Researcher: This site mixes exposed hydrophobic side chains with lysines, arginines and glutamates, so a binder has to cover the greasy patches without stranding the charges. The target is a ribosomal L7Ae/L30e/S12e/Gadd45 family protein from Clostridia, and the binder is a 65-residue minibinder.

Target: MSDAKVWGLIGLASRAGQVASGESACEIALRRGEAALVLLDEGASAGARKALSDACVYRGVPLFIVEAGRIAASIGKPGRMAAAVKPGSLAQQLQRLLQPDSNI

Starting binder: DEYDEYYWEGESDPELRRKRRLLVRLFEIGKPFQQKLAEITGDEDLAMRAYLAWGDIVSEIVLSQ

Backbone model:
């Protein structure tokens, strides 16, 4: 059930223009300080995973590895392996759902 | 620049920006209903599903204009 909640919120964020998708778009969003979190498909290439993980660590932005195909389905863009979400209420809800124990 | 266009799709379109700002406000309307539904039913999953359904409906209405 929590997975359905996450993907529902991603869909809303996408329709409200709060999602940038694709490896390059995520790197740009991170560089500009416009990403509150990044999602990465578990099937992403090792290179994409390293690049986005390194960028997220450098910027202090949480990265979440998610089930294959879910990002693309949620935003309606086939083949998208990565997504960045703008700061805001939807991003805060997503972080709470994705980080069940964020105070540890 | 094609990266800028791809990065935030539609950001250069003032009508789409206006609609998206409206959507954010409409999503906020759903939060008090979600909270009340959870209280009445004791079922947080049902309340979340109702919130998401509200969000989907208003998105279709607003973006189809």
């Amino acid at each position: 059930m929590s997975d359905a909640k996450v993907w529902g919120l991603i869909g809303l964020a996408s329709r409200a223009g709060q999602v940038a998708s694709g490896e390059s778009a995520c790197e740009i969003a991170l560089r500009r300080g416009e990403a509150a979190l990044v999602l990465l498909d578990e099937g992403a290439s090792a290179g994409a995973r390293k690049a986005l993980s390194d960028a997220c660590v450098y910027r202090g932005v949480p990265l979440f590895i998610v089930e294959a195909g879910r990002i693309a389905a949620s935003i309606g863009k086939p083949g998208r392996m990565a997504a960045a979400v703008k700061p805001g209420s939807l991003a805060q809800q997503l972080q709470r759902l994705l980080q069940p124990d964020s105070n540890i | 620049d094609e990266y800028d266009e791809y990065y935030w799709e539609g950001e250069s379109d003032p009508e789409l920006r206006r609609k998206r700002r409206l959507l954010v406000r409409l999503f906020e309307i759903g939060k008090p209903f979600q909270q009340k539904l959870a209280e009445i039913t004791g079922d947080e999953d049902l309340a979340m599903r109702a919130y998401l359904a509200w969000g989907d409906i208003v998105s279709e209405i607003v973006l189809s204009q």

How do they meet?

Modeller: The structures are computed, and every verdict on binding is a prediction from a modelled interface, with nothing measured. The binder's N-terminal loop lies near target A20 and E34, its first helix crosses target L12 and A16, and its second runs from target K5 to R15. Each round edits the template, meaning the best design so far.

Researcher: What does round 1, E9Y/L52Q, do?

Modeller: It is predicted to bind far more weakly, so the template stays. Loop residue E9 gives up its salt bridge to target K77, and L52, in the second helix, its packing against target G8, L9 and L12. Neither replacement holds a contact, and the binder shifts. Polar glutamine plausibly suits that hydrophobic patch poorly, though tyrosine may contribute.

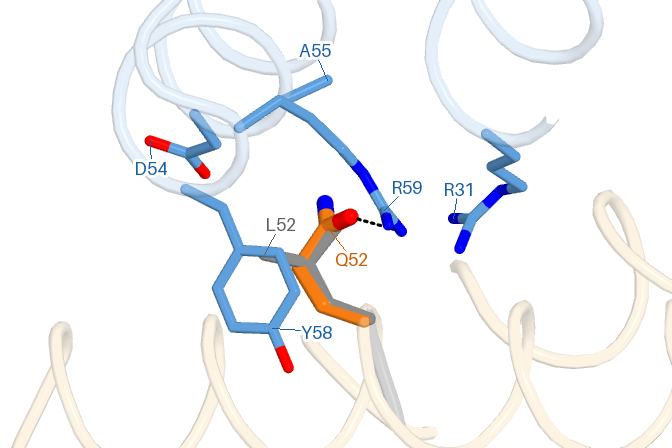
L52Q with the old binder overlaid on the new pose near target D54, Y58 and R59, showing the old side chain in gray, the new in orange and target residues in blue. Only one of the repeated predictions is pictured each time, with dashes for its possible hydrogen bonds; the text goes by what most predictions agree on, which may be fewer bonds.

Researcher: And Y7F/D45N in round 2?

Modeller: Predicted binding is about the same, and neither edit is kept. Without its hydroxyl, loop position 7 loses a hydrogen bond to target E34, but the ring still touches target A20 and A29. N45 replaces a salt bridge to target K5 with a hydrogen bond. Neither original interaction looks essential.

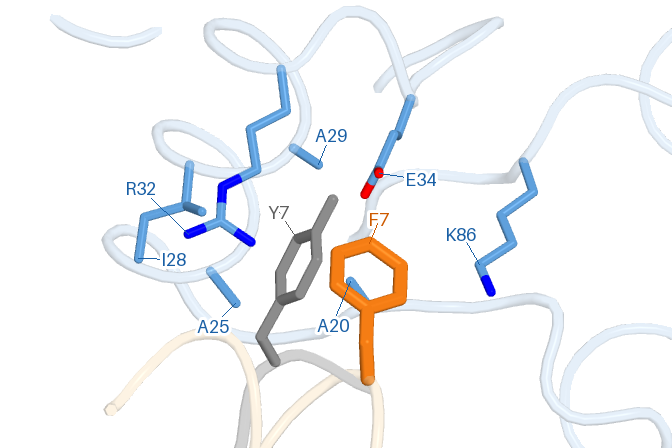
Y7F with target A20, A29, E34 and K86.

Researcher: Round 3 is E2D/F27Y.

Modeller: This pair is predicted to bind better and becomes the template. Y27, in the first helix, keeps phenylalanine's packing against target L12 and L90, adds target A16, and hydrogen-bonds to the backbone of target L12. Position 2 has no steady contact either way, so tyrosine is the likelier cause, but it is not isolated.

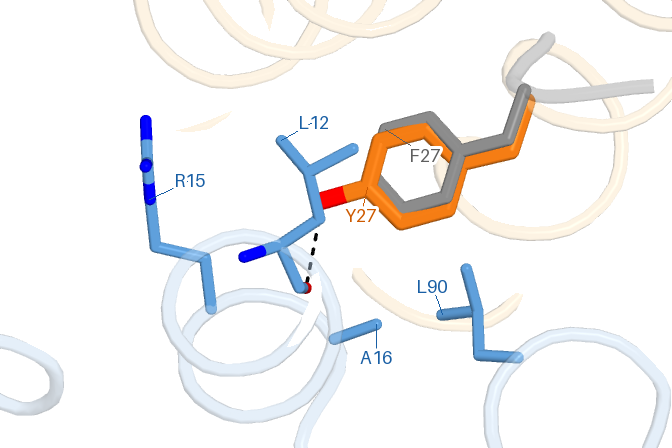
F27Y with target L12, R15, A16 and L90.

Researcher: What about R20Y/Y27F in round 4?

Modeller: It is expected to hurt badly, with no reliable pose emerging, and is dropped. In the template, R20 of the first helix lies against target A16 and G17. Since the starting design docks with F27, I suspect the loss of arginine more.

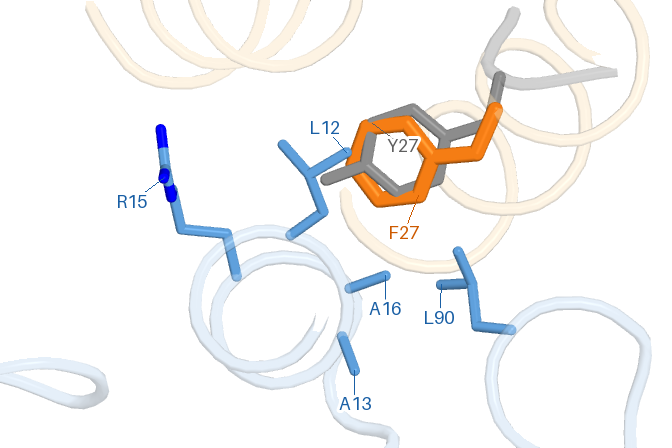
Y27F laid onto the earlier pose, with target L12, R15 and A16.

Researcher: How does round 5, Y7V/R20N, fare?

Modeller: It is predicted to bind far worse, and again the model cannot place the binder confidently. Valine removes the ring that covers target A25, I28 and A29, while asparagine lacks arginine's reach toward target A16 and G17. Either could be responsible. The template stands.

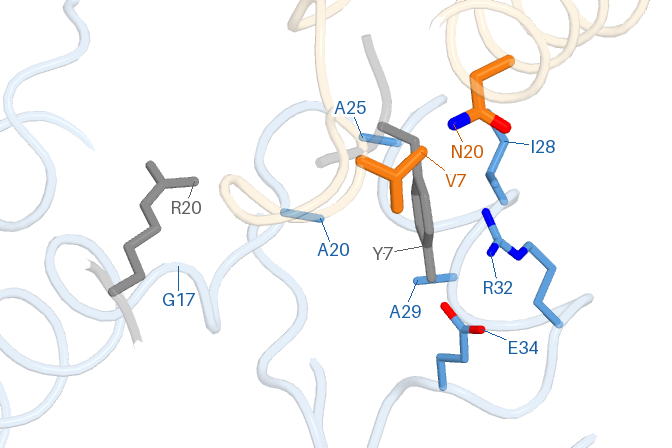
Y7V/R20N with target G17, A25, I28 and A29.

Researcher: Round 6 brings K31Y/M48W.

Modeller: The design is predicted to bind more tightly, and both edits enter the template. In the second helix, M48 touches only target K5, whereas tryptophan also reaches target L9 and L97. In the first, Y31 trades lysine's hydrogen bond to target S89 for packing against target Q93. Broader hydrophobic coverage is a plausible explanation, with the credit shared.

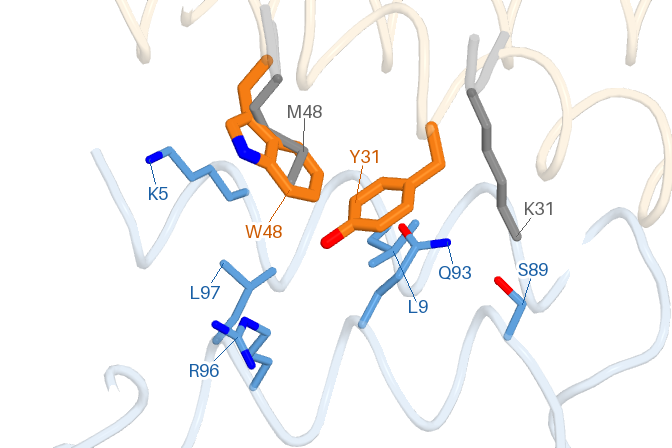
K31Y/M48W with target K5, L9, S89, Q93 and L97.

Researcher: Then V24L/W48Q for round 7?

Modeller: That is expected to hurt, so it is set aside. Leucine in the first helix adds target A16 to valine's contact with target Q18. Q48, however, keeps only target K5, leaving target L9 and L97, and neighbouring binder Y51 loses hold of target Q93. The missing tryptophan probably outweighs any gain.

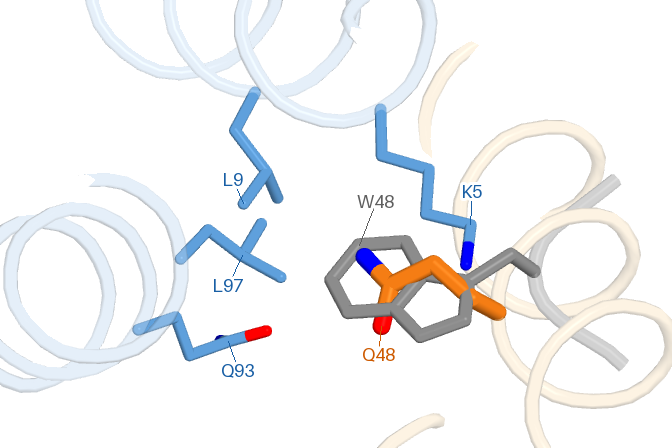
W48Q with target K5, L9, Q93 and L97.

Researcher: What happens with E11K/Y51E in round 8?

Modeller: The pair is predicted to bind much more weakly and is discarded. Reversing the charge at loop position 11 breaks a salt bridge to target K86. In the second helix, E51 still hydrogen-bonds to target Q93 but lacks tyrosine's packing there. Both losses could matter.

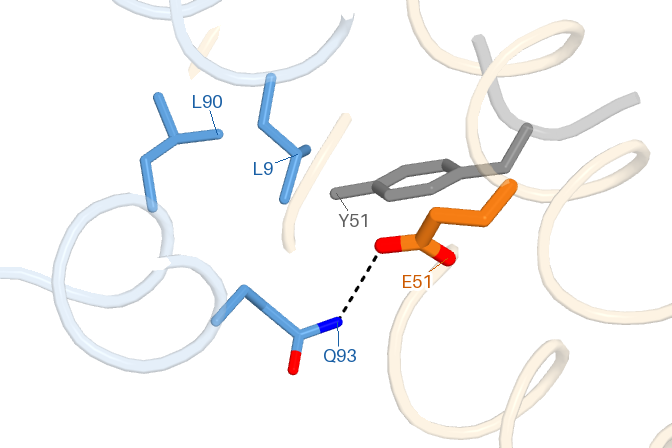
Y51E with target L9, L90 and Q93.

Researcher: Round 9 is Y6S/R20V.

Modeller: It is expected to hurt severely, yielding no trustworthy pose, and the template stays. Loop residue Y6 has no steady target contact in the template, while R20 covers target A16 and G17. Tyrosine, asparagine and valine at position 20 all accompany this collapse, which implicates arginine, although each comes with a second edit.

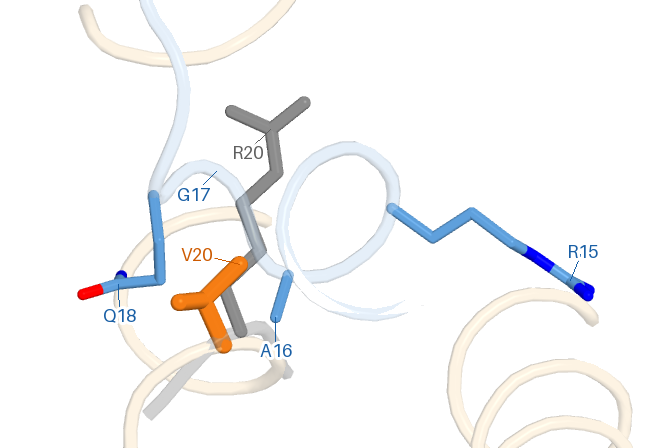
R20V laid onto the earlier pose, with target A16, G17 and Q18.

Researcher: And round 10, Y7W/E28M?

Modeller: This one is predicted to bind worse and is not kept. Y7 only grazes target R32 in this template, while tryptophan spreads over target Q18, V19, A20 and their surroundings. Binder W8 loses those very contacts, so one ring appears to displace the other. M28, in the first helix, adds target L90 to its contact with target S89, without rescuing the design.

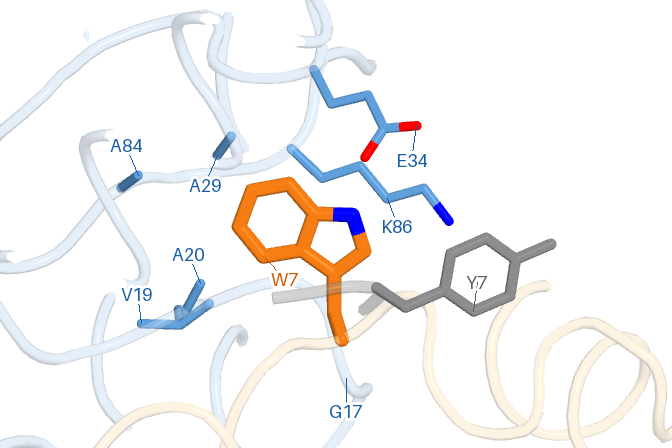
Y7W with the old binder overlaid on the new pose, near target V19, A20, E34 and K86.

Researcher: What of E5M/L23W in round 11?

Modeller: It is predicted to bind far worse, leaving the template as it is. Loop position 5 stays out of steady contact. In the first helix, L23 touches target A16, and tryptophan extends to target L12 and L90. Binder Y27 then loses its backbone hydrogen bond and its contact with target A16, suggesting that the bulkier neighbour crowds it.

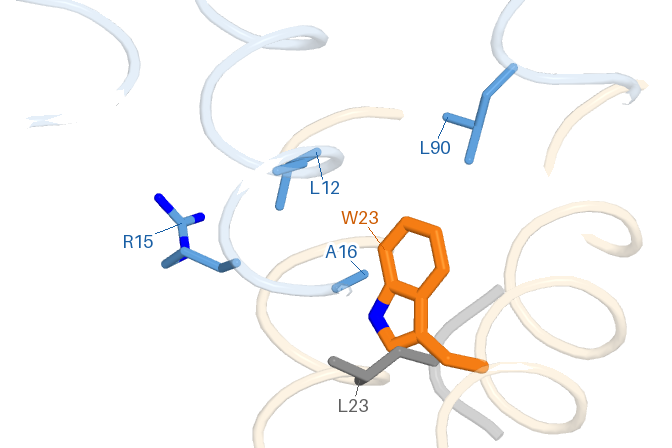
L23W with target L12, A16 and L90.

Researcher: Round 12 pairs E5F/Y27F.

Modeller: Predicted binding hardly changes, so the template holds. F5 finds no steady partner. F27 keeps target L12 and L90 but loses target A16 and the hydrogen bond. The hydroxyl thus looks dispensable in this setting, which tempers round 3 and points further toward R20Y in round 4.

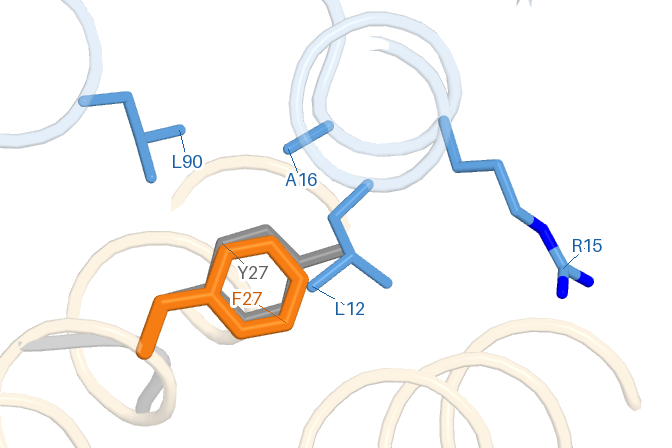
Y27F with target L12, A16 and L90.

Researcher: How about W8Q/L52I in round 13?

Modeller: The prediction is essentially level, and neither edit carries forward. I52 touches target G8 just as leucine does in this template, a conservative swap. Q8 loses all of tryptophan's packing, including target Q18, V19 and A20, and its hydrogen bond to target E34. The contacts do not explain why that costs so little.

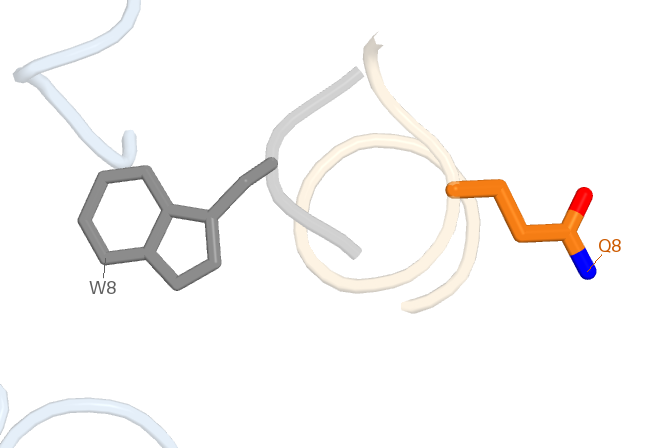
W8Q with the old binder overlaid on the new pose, where no target residue is close enough to be drawn.

Researcher: Round 14 is E28L/L52F.

Modeller: These edits are expected to hurt greatly and are dropped. L28 touches target S89 as glutamate does. F52 extends from target G8 to target K5, L9 and L12, but adjacent binder Y51 loses its packing and hydrogen bond with target Q93. The ring may be too bulky here, though both hydrophobic replacements of E28 also appear in designs predicted to bind worse.

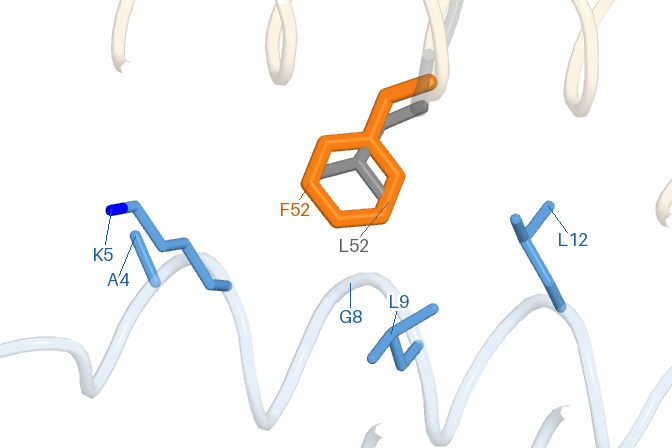
L52F with target K5, G8, L9 and L12.

Researcher: What does E9A/L23V give in round 15?

Modeller: It is predicted to bind about as well as the template, which stays. Alanine removes the salt bridge to target K77, and valine only brushes target A16, where leucine rests against it. Both losses seem tolerable, so that salt bridge alone is unlikely to explain round 1.

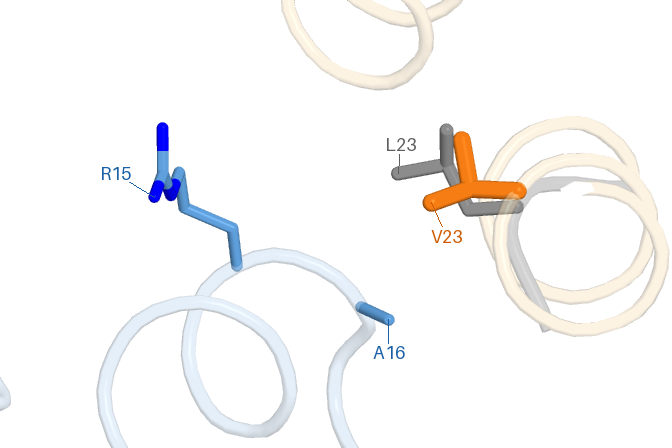
L23V with target R15 and A16.

Researcher: And E9I/Y31H in round 16?

Modeller: The design is predicted to bind more weakly and is set aside. The bridge to target K77 goes again, and H31 touches target Q93 as tyrosine does. Since alanine is tolerated at position 9, the cost may come from isoleucine's bulk or histidine's smaller ring. The contacts cannot decide between them.

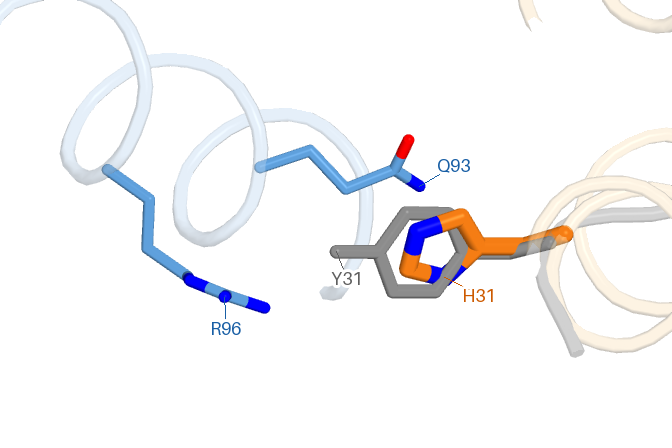
Y31H with target Q93 and R96.

Researcher: Round 17 is Y3N/E5L.

Modeller: Predicted binding is much the same, and the template is unchanged. Y3 only skims target I28, and neither N3 nor L5 makes a steady contact. This end of the loop seems to contribute little.

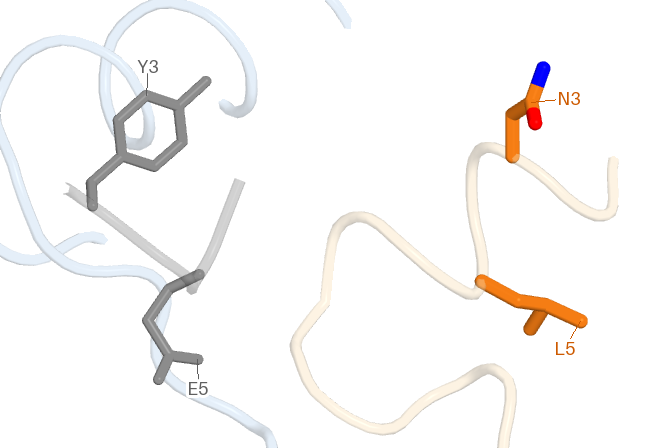
Y3N/E5L with the old binder overlaid on the new pose, where no target residue is close enough to be drawn.

Researcher: What about V24L/P32E in round 18?

Modeller: It is predicted to bind better and becomes the template. L24 again spans target A16 and Q18, now with W48 retained, and binder Y51 and L52 gain contact with target L9. Position 32 has no steady target contact before or after, but replacing proline may steady the first helix by restoring a backbone NH. Either edit could supply the gain.

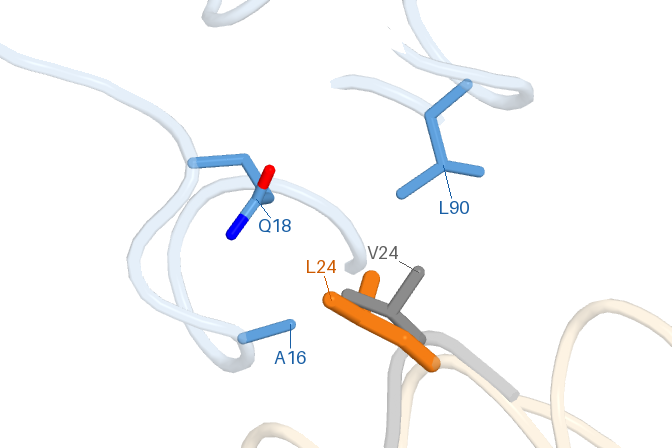
V24L with target A16, Q18 and L90.

Researcher: Which design is best overall?

Modeller: That one, carrying E2D/V24L/F27Y/K31Y/P32E/M48W. It has a confidently modelled interface and is predicted to bind far better than the start.

Final binder: DDYDEYYWEGESDPELRRKRRLLLRLYEIGYEFQQKLAEITGDEDLAWRAYLAWGDIVSEIVLSQ

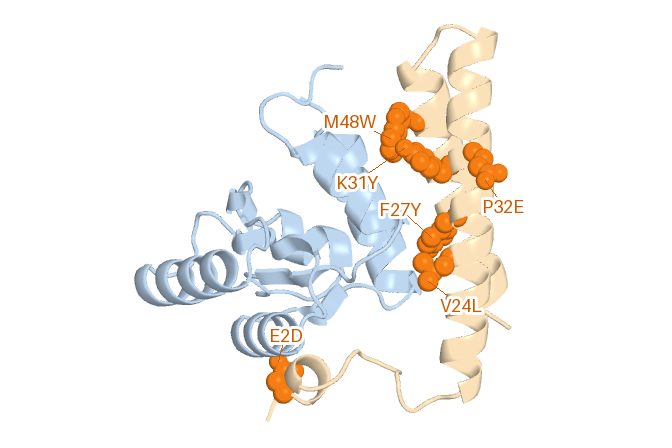
The final complex, with the target pale blue, the binder pale orange and side chains that differ from the start as orange spheres.

Researcher: So what does this target want from a binder?

Modeller: The predictions favor hydrophobic coverage by side chains of fitting size, with the caveat that every edit comes paired. On the first helix, that means arginine at 20 against target A16 and G17, modest aliphatic residues at 23 and 24, an aromatic ring at 27 over target L12 and L90, and tyrosine at 31 by target Q93 and R96. On the second, they favor tryptophan at 48 over target L9 and L97, tyrosine at 51 against target Q93, and leucine or isoleucine at 52 beside target G8.

Binder E11 and D56 supply acidic partners for target K86 and R15, though the latter is never edited. Binder E9 and W8 look more replaceable than their contacts suggest. The predictions argue against replacing R20, reversing the charge at 11, putting glutamine at 48 or 52, or making 28 hydrophobic. They also disfavor oversized rings at 7, 23 and 52, where new contacts seem to come at a neighbour's expense.